Amino acid substitutions in a minibinder against Microbulbifer thermonuclease

The target was thermonuclease from Microbulbifer, with this sequence: MKKLLLLCVFSTTLQAAPLTNFQIIDGDTVHGYIGSEYTEIRLQCIDAPETYPSTQSHGPESTQTLIDLLSYGPVDFQSTGRDQYGRETGYLFVNGYNINQEMVARGAAWNYAYYCGNKFELEQDIAYYSNLGLWEDSAPKDPYCFRKNLDRDFCYYNPENNFVLDD

The starting binder had this sequence: KKKELTKEEKEIIEEAKEKLKEKIEELAKNKKDFFLGFPLTRIMYEALMDLFEKLKGSKVSDKYLIRAMSQVFQEVRKSI

Predicted complex (target, then binder):
Amino acid sequence: MKKLLLLCVFSTTLQAAPLTNFQIIDGDTVHGYIGSEYTEIRLQCIDAPETYPSTQSHGPESTQTLIDLLSYGPVDFQSTGRDQYGRETGYLFVNGYNINQEMVARGAAWNYAYYCGNKFELEQDIAYYSNLGLWEDSAPKDPYCFRKNLDRDFCYYNPENNFVLDD
Amino acid sequence: KKKELTKEEKEIIEEAKEKLKEKIEELAKNKKDFFLGFPLTRIMYEALMDLFEKLKGSKVSDKYLIRAMSQVFQEVRKSI
């Protein structure tokens, strides 16, 4: 009885695991192996510019940024669950750095507000006001809107939603 | 409608801008591929967290501060 409880506690140590033999599919999708299990991973809380079936501006650059970030060392994956398409969702880590967070901070992906609220909004604001990555475009469109061929106000990022002091 | 920064708030913000500029210029001297490595997030986070703490309780919005510091970064990046 007490030994079984200790074994259950040890199962919590499986929240992050090495990702090996992986292929970067696009800026928010990676396929690879957790142990012997082939795993399709969706980077949680970010939304990368599209590359398929149509290419959105900065789509290829987003993919290349993910390739570069994952080249800096061994990759660990922390699962948060599965999405409605059966993909594993979660966070990638290299040398203790949250790669999902880095993708947004570099303007390689959007903060996915619909699912995660303001989780990476600070990183998005830094990238936006620094004109990094996709924010080099004059009017970047939310990847959801690009997929759906929408052109509405919510498709465009507007960080000026607080009381702002001019100086 | 515009809010007026206090003298103390202006001094704190200006000092933070100068420190950020100096840090970026120093790091850029030593770095091919500086913006592809991991220091960008660390530099900006450290600068912003320190600034938020120094202005905790003031009426200055976080968005204003993020914009101000990010624009310094953008301007220094262009000059490198």

All structures and binding outcomes described here were predicted by computer, and none was measured.

The first design made the binder substitutions L5Y and K63F, and it ranked worse than the start. K63, in helix 3, had formed salt bridges with the target's E121 and D125. Phenylalanine lay against target residues Y129, E160, F163 and L165 instead, while Y5, in the N-terminal loop, gave up leucine's contact with the target's L165. The new packing probably could not repay the lost charge pairing.

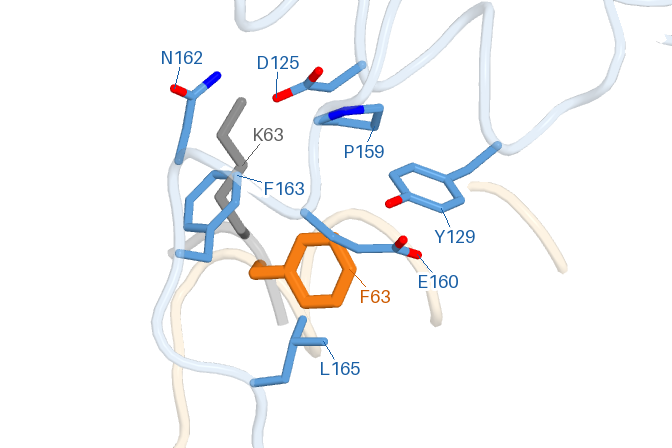
K63F is shown near target residues D125, Y129, F163 and L165, with the old side chain gray, the new one orange and the target's residues blue. These views use one predicted model apiece and draw its polar contacts as dashes; the text goes by what most predictions agree on, which may be fewer bonds.

S70Y and F73A, both in helix 3, ranked far worse than the start. S70 had rested on the target's Y129 and F73 on its L132. The new complex could not be modelled reliably, so crowding by tyrosine and a cavity left by alanine were only possible explanations.

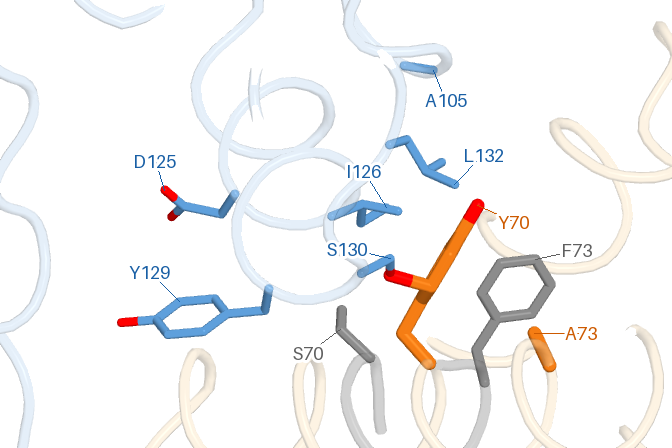
S70Y and F73A are shown with target residues I126, Y129, S130 and L132.

With L5N, G37W and Y45S, the ranking stayed about level, and the starting binder was retained. In helix 2, W37 reached across the target's R106 and L132, but S45 lost tyrosine's packing against target L122. N5 made no lasting contact, and backbone hydrogen bonds from binder F35 and L36 disappeared. Gains and losses may have cancelled.

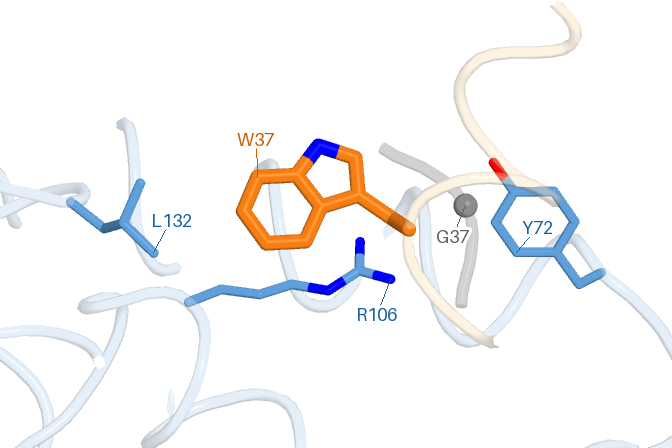
G37W is shown with target residues Y72, R106 and L132.

The next design paired Y64D with R77F in helix 3 and ranked worse. D64 traded contact with the target's L165 for its N161 and F163 and a hydrogen bond to its N162 backbone. F77 still touched target L132 but could not reproduce arginine's hydrogen bond to the target's S130 backbone, a plausible source of the decline.

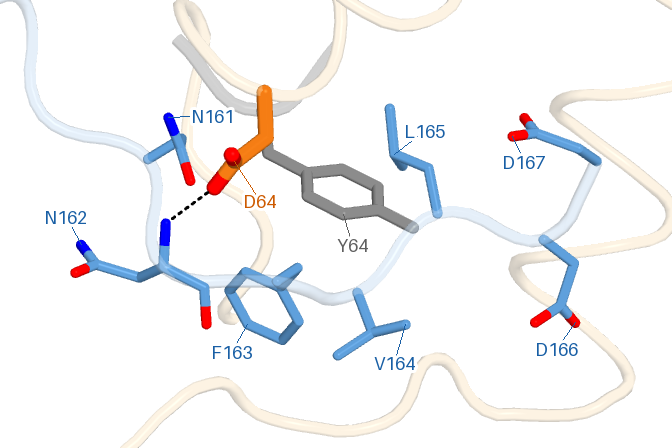
Y64D is shown beside the target segment from N161 to D167.

K10P together with K63S ranked far worse. No dependable arrangement of the complex emerged. Serine lacks the charge with which K63 had paired with target E121 and D125. K10 had made no regular contact, but proline could have disrupted helix 1, so either substitution might have been responsible.

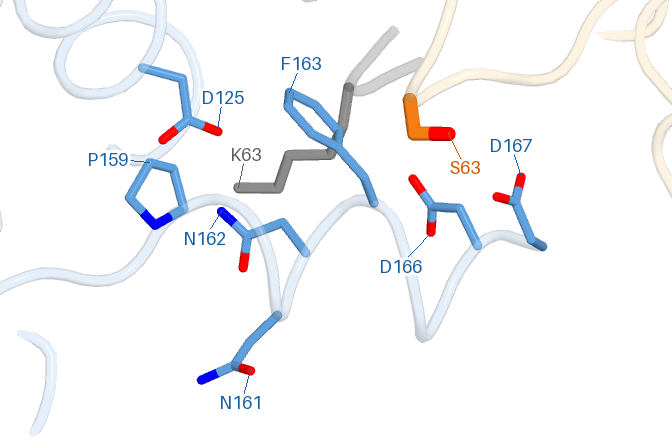
K63S is shown with target residues including D125, P159 and F163.

A design carrying L36M, R42Q and F73W also ranked worse than the start. In helix 2, M36 only grazed the target's Y72, where the L36 backbone had hydrogen-bonded to Y72 and R106, and Q42 kept the contact with target Y97. W73 spread over the target's S130 and L132 as binder R77 came off L132, suggesting that the larger ring displaced its neighbor.

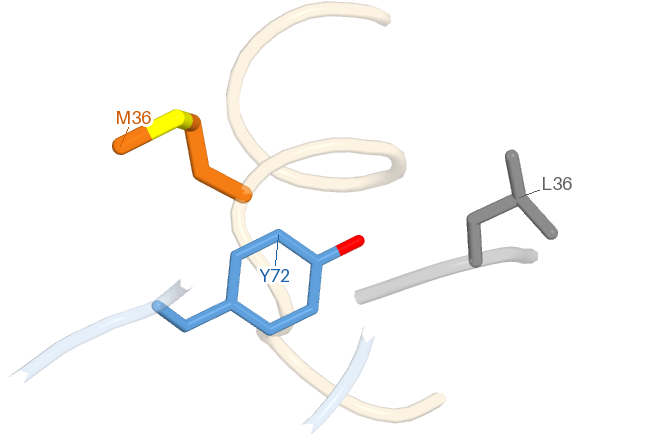
L36M is shown near target Y72, with the old binder superimposed on the new pose.

Combining F35S, Y45D and R77Y gave a worse ranking. S35, in the loop before helix 2, lost the backbone hydrogen bond to target R106, and Y77 lost the bond to the target's S130 backbone. D45 replaced packing on target L122 with a negative charge beside target E123. Since serine had been tolerated there in another combination, repulsion was a likely contributor.

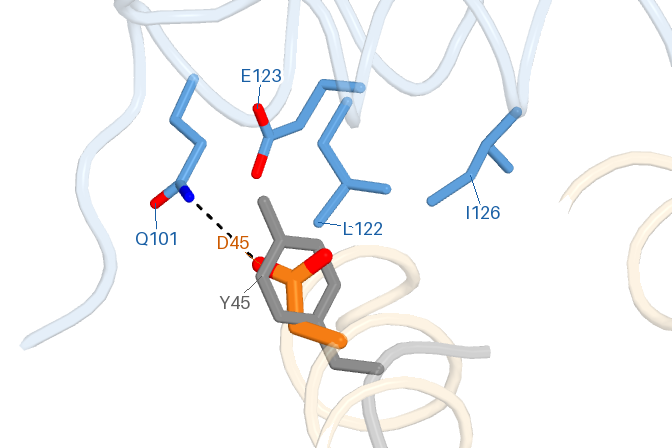
Y45D is shown with target residues Q101, L122, E123 and I126.

F35Q, M49L and S70T ranked far worse. Q35 also lacked the backbone bond to target R106, and L49 lost methionine's faint contact with target L122 from helix 2. T70 stayed on the target's Y129, although its extra methyl group may have fitted poorly. These modest changes did not explain so large a drop.

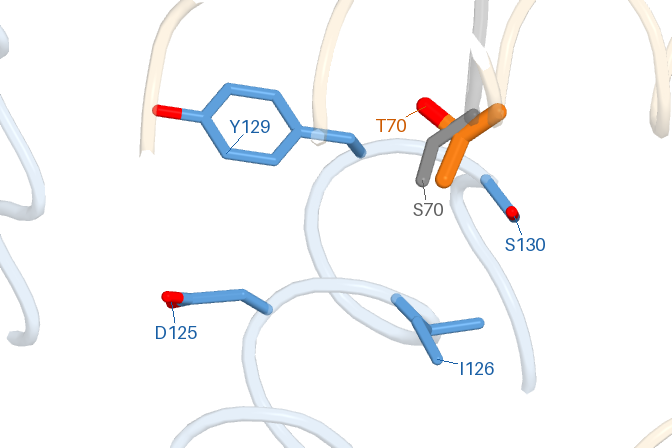
S70T is shown with target residues D125, I126, Y129 and S130.

The design with R42Q and R67K ranked better and became the best design so far. Q42 touched the target's Y97 more lightly than arginine had. In helix 3, K67 kept the contact with target Y129 and added F163, aromatic rings that suit the hydrocarbon stem of lysine. Binder L40 and S70 also gained packing on target A105 and I126, respectively. A closer fit may have helped, but neither substitution was tested alone. Both were carried forward.

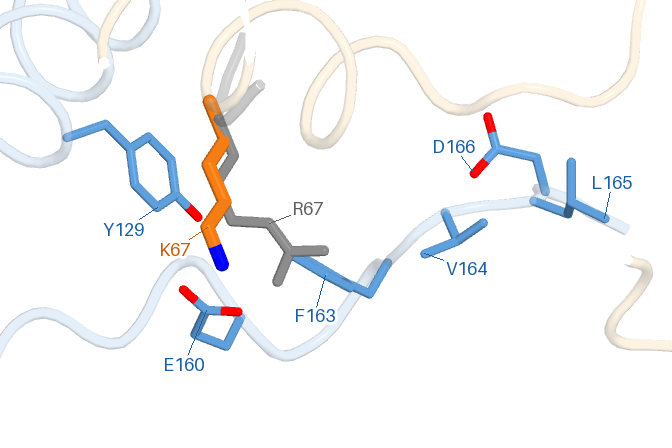
R67K is shown with target residues including Y129, E160 and F163.

Adding K3R and M44L produced a design that ranked worse than the best design so far. R3 preserved the N-terminal contact with the target's L165. In helix 2, however, L44 merely brushed target I126, on which methionine had packed, and binder F38 lost a backbone hydrogen bond to target R106. The shorter, branched leucine may have reached this surface less easily.

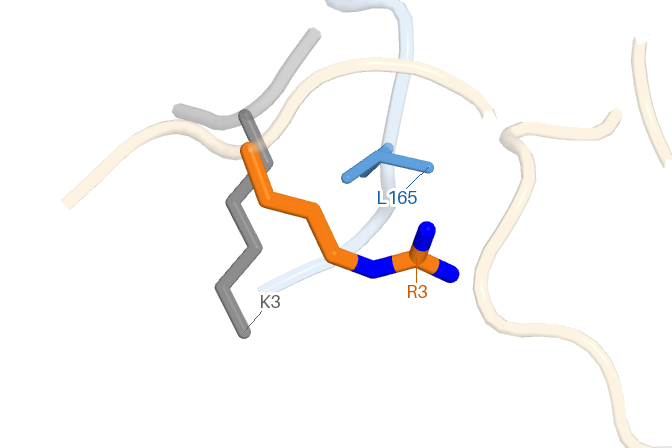
K3R is shown with target residue L165.

L40K with Q74L ranked far worse. L40, in helix 2, had packed on the target's A105 and R106 and hydrogen-bonded through its backbone to E102. Lysine kept none of this, perhaps because its charge was unwelcome beside that arginine. In helix 3, L74 weakened glutamine's contact with target S130 and N131.

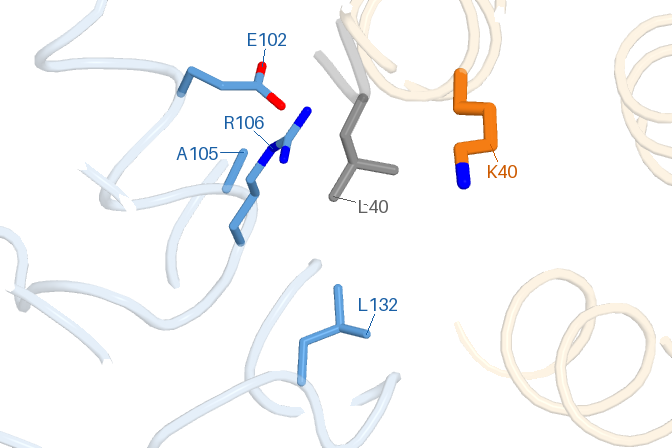
L40K is shown with target residues E102, A105, R106 and L132.

The combination of L48V, Y64T and F73Y ranked worse. In helix 2, V48 touched the target's L122 in place of I126, and T64 lost tyrosine's contact with target F163. Y73 remained on target L132, but binder R77 again lost its packing there. Both the shortened side chains and the added hydroxyl at 73 could have loosened the fit.

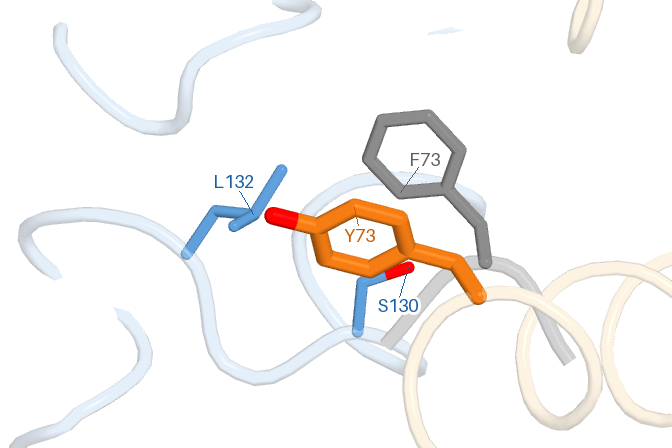
F73Y is shown with target residues S130 and L132.

K1N, K3M and L48K together ranked far worse. N1 no longer reached the target's D167, and M3 moved from its L165 to V164. K48 lost leucine's packing on target I126, while binder T41 lost contacts with target E102. A charged side chain facing the nonpolar I126 seemed the likeliest problem, though it was not isolated.

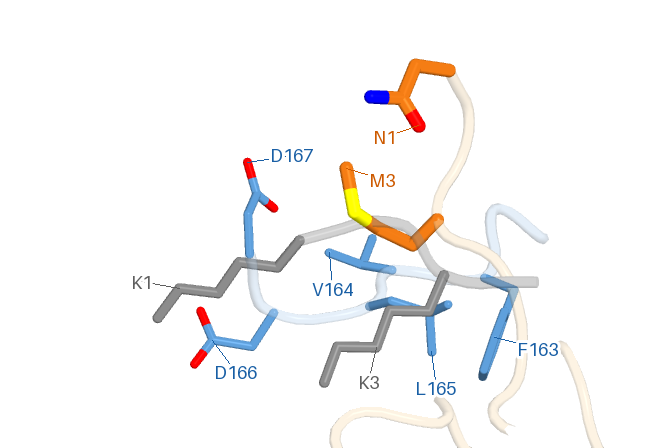
K3M and K1N are shown beside the target segment from F163 to D167.

Introducing aromatic rings through L40F and K67Y led to a worse ranking. F40 kept the target's A105 and reached I126 and L132, but lost R106 and the backbone bond to E102. Y67 touched the same target residues as lysine, Y129 and F163. Binder S70 left target I126, so the added bulk may have disturbed the seating of the helices.

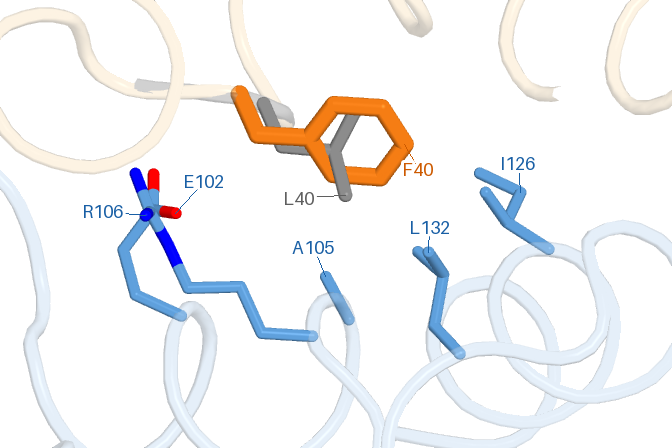
L40F is shown with target residues E102, A105, R106, I126 and L132.

F35E, Y45I and Q74A ranked better, and all three were carried into a new best design so far. I45 packed against the target's L122 and E123, without the charge that aspartate had brought. E35 only skimmed target Y72, and A74 gave up glutamine's contacts. The binder also shifted: its L40 lost contacts with target E102 and A105, and its F38 exchanged the bond to target R106 for packing on L69, Y72 and Y97. This nonpolar and aromatic seat for F38 may have outweighed the losses.

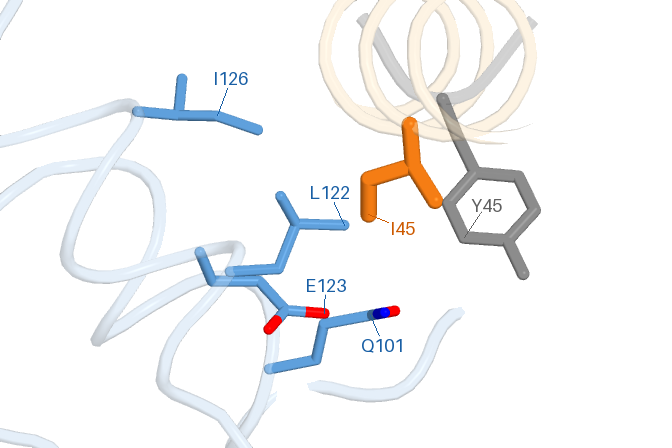
Y45I is shown with target residues Q101, L122, E123 and I126.

The design that added K1M, F34P and P39K ranked better again and became the best design so far. P34 packed on the target's Y72, which F34 had not steadily reached. M1 stayed clear of the target, and K39, like proline before it, hardly touched target Y97. Meanwhile, binder E35 gained hydrogen bonds to target N95 and Y97. Relocating a proline from helix 2 to the preceding loop may have positioned the glutamate for these bonds.

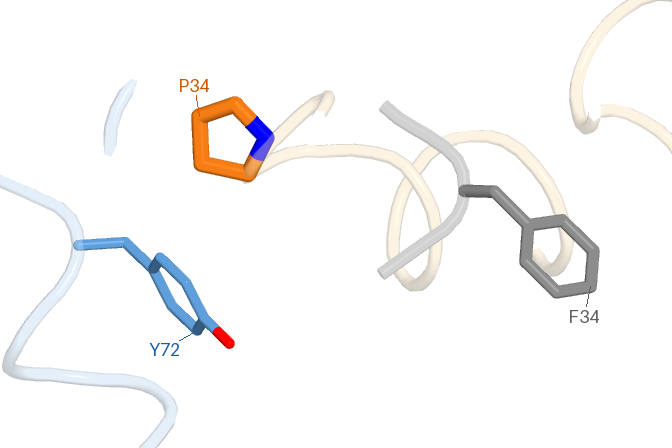
F34P is shown near target Y72, with the old binder superimposed on the new pose.

F52I, K54A and I66T left the ranking essentially unchanged and were not kept. In helix 2, I52 had only slight contact with the target's L122, and position 54 remained off the interface. In helix 3, T66 lost target L122 but retained D125, I126 and Y129. New packing by binder L48 on that leucine, and a hydrogen bond from binder K63 to target Y157, may have compensated.

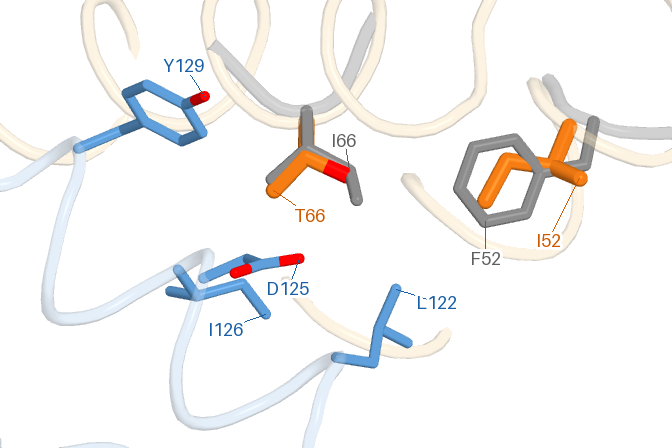
I66T and F52I are shown with target residues L122, D125, I126 and Y129.

L5P, A28G and Q42E likewise ranked about the same and were not carried forward. Position 5 and position 28, in helix 1, made no consistent contact before or after. E42 still packed on the target's Y97 but lost glutamine's hydrogen bond to its Q101, which suggested that this bond was dispensable.

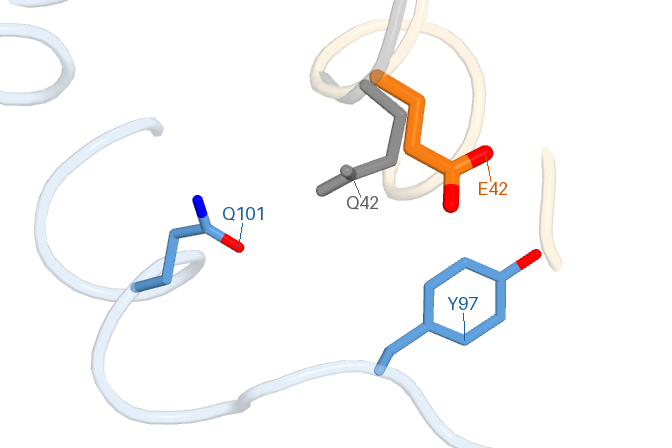
Q42E is shown with target residues Y97 and Q101.

The best design overall therefore carried K1M, F34P, F35E, P39K, R42Q, Y45I, R67K and Q74A. It ranked far better than the start, and its interface was predicted with confidence.

Its sequence was: MKKELTKEEKEIIEEAKEKLKEKIEELAKNKKDPELGFKLTQIMIEALMDLFEKLKGSKVSDKYLIKAMSQVFAEVRKSI

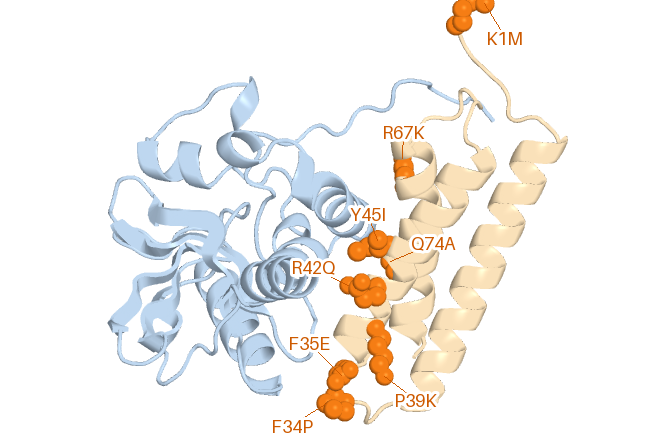
The whole final complex is shown with the target pale blue, the binder pale orange and the side chains that differ from the start as orange spheres.

The predictions favored a binder that covered two neighboring surfaces, although the combined substitutions left individual contributions uncertain. On the first, binder F38 supplied an aromatic ring against the target's L69, Y72, Y97, I99 and E102. Around it, binder P34 packed on target Y72, while E35 and T41 offered polar groups to the target's N95 and Y97 and to its E102, respectively. Binder position 42 accepted glutamine or glutamate.

The second surface was the target helix from E121 to S130. Here the predictions favored nonpolar side chains at binder positions 44, 45, 48, 52, 66 and 73, centered on target L122 and I126, with some latitude at 52 and 66. They also favored a positive charge at binder 63 for target E121 and D125, lysine at 67 and a small serine at 70 against target Y129, and alanine at 74 beside target S130.

Changes to avoid, as they appeared only in designs that ranked worse, included removing the charge of binder K63, placing an acid at 45 near target E123, putting lysine at 40 or 48, enlarging 40 or 70, and replacing M44, F73 or R77.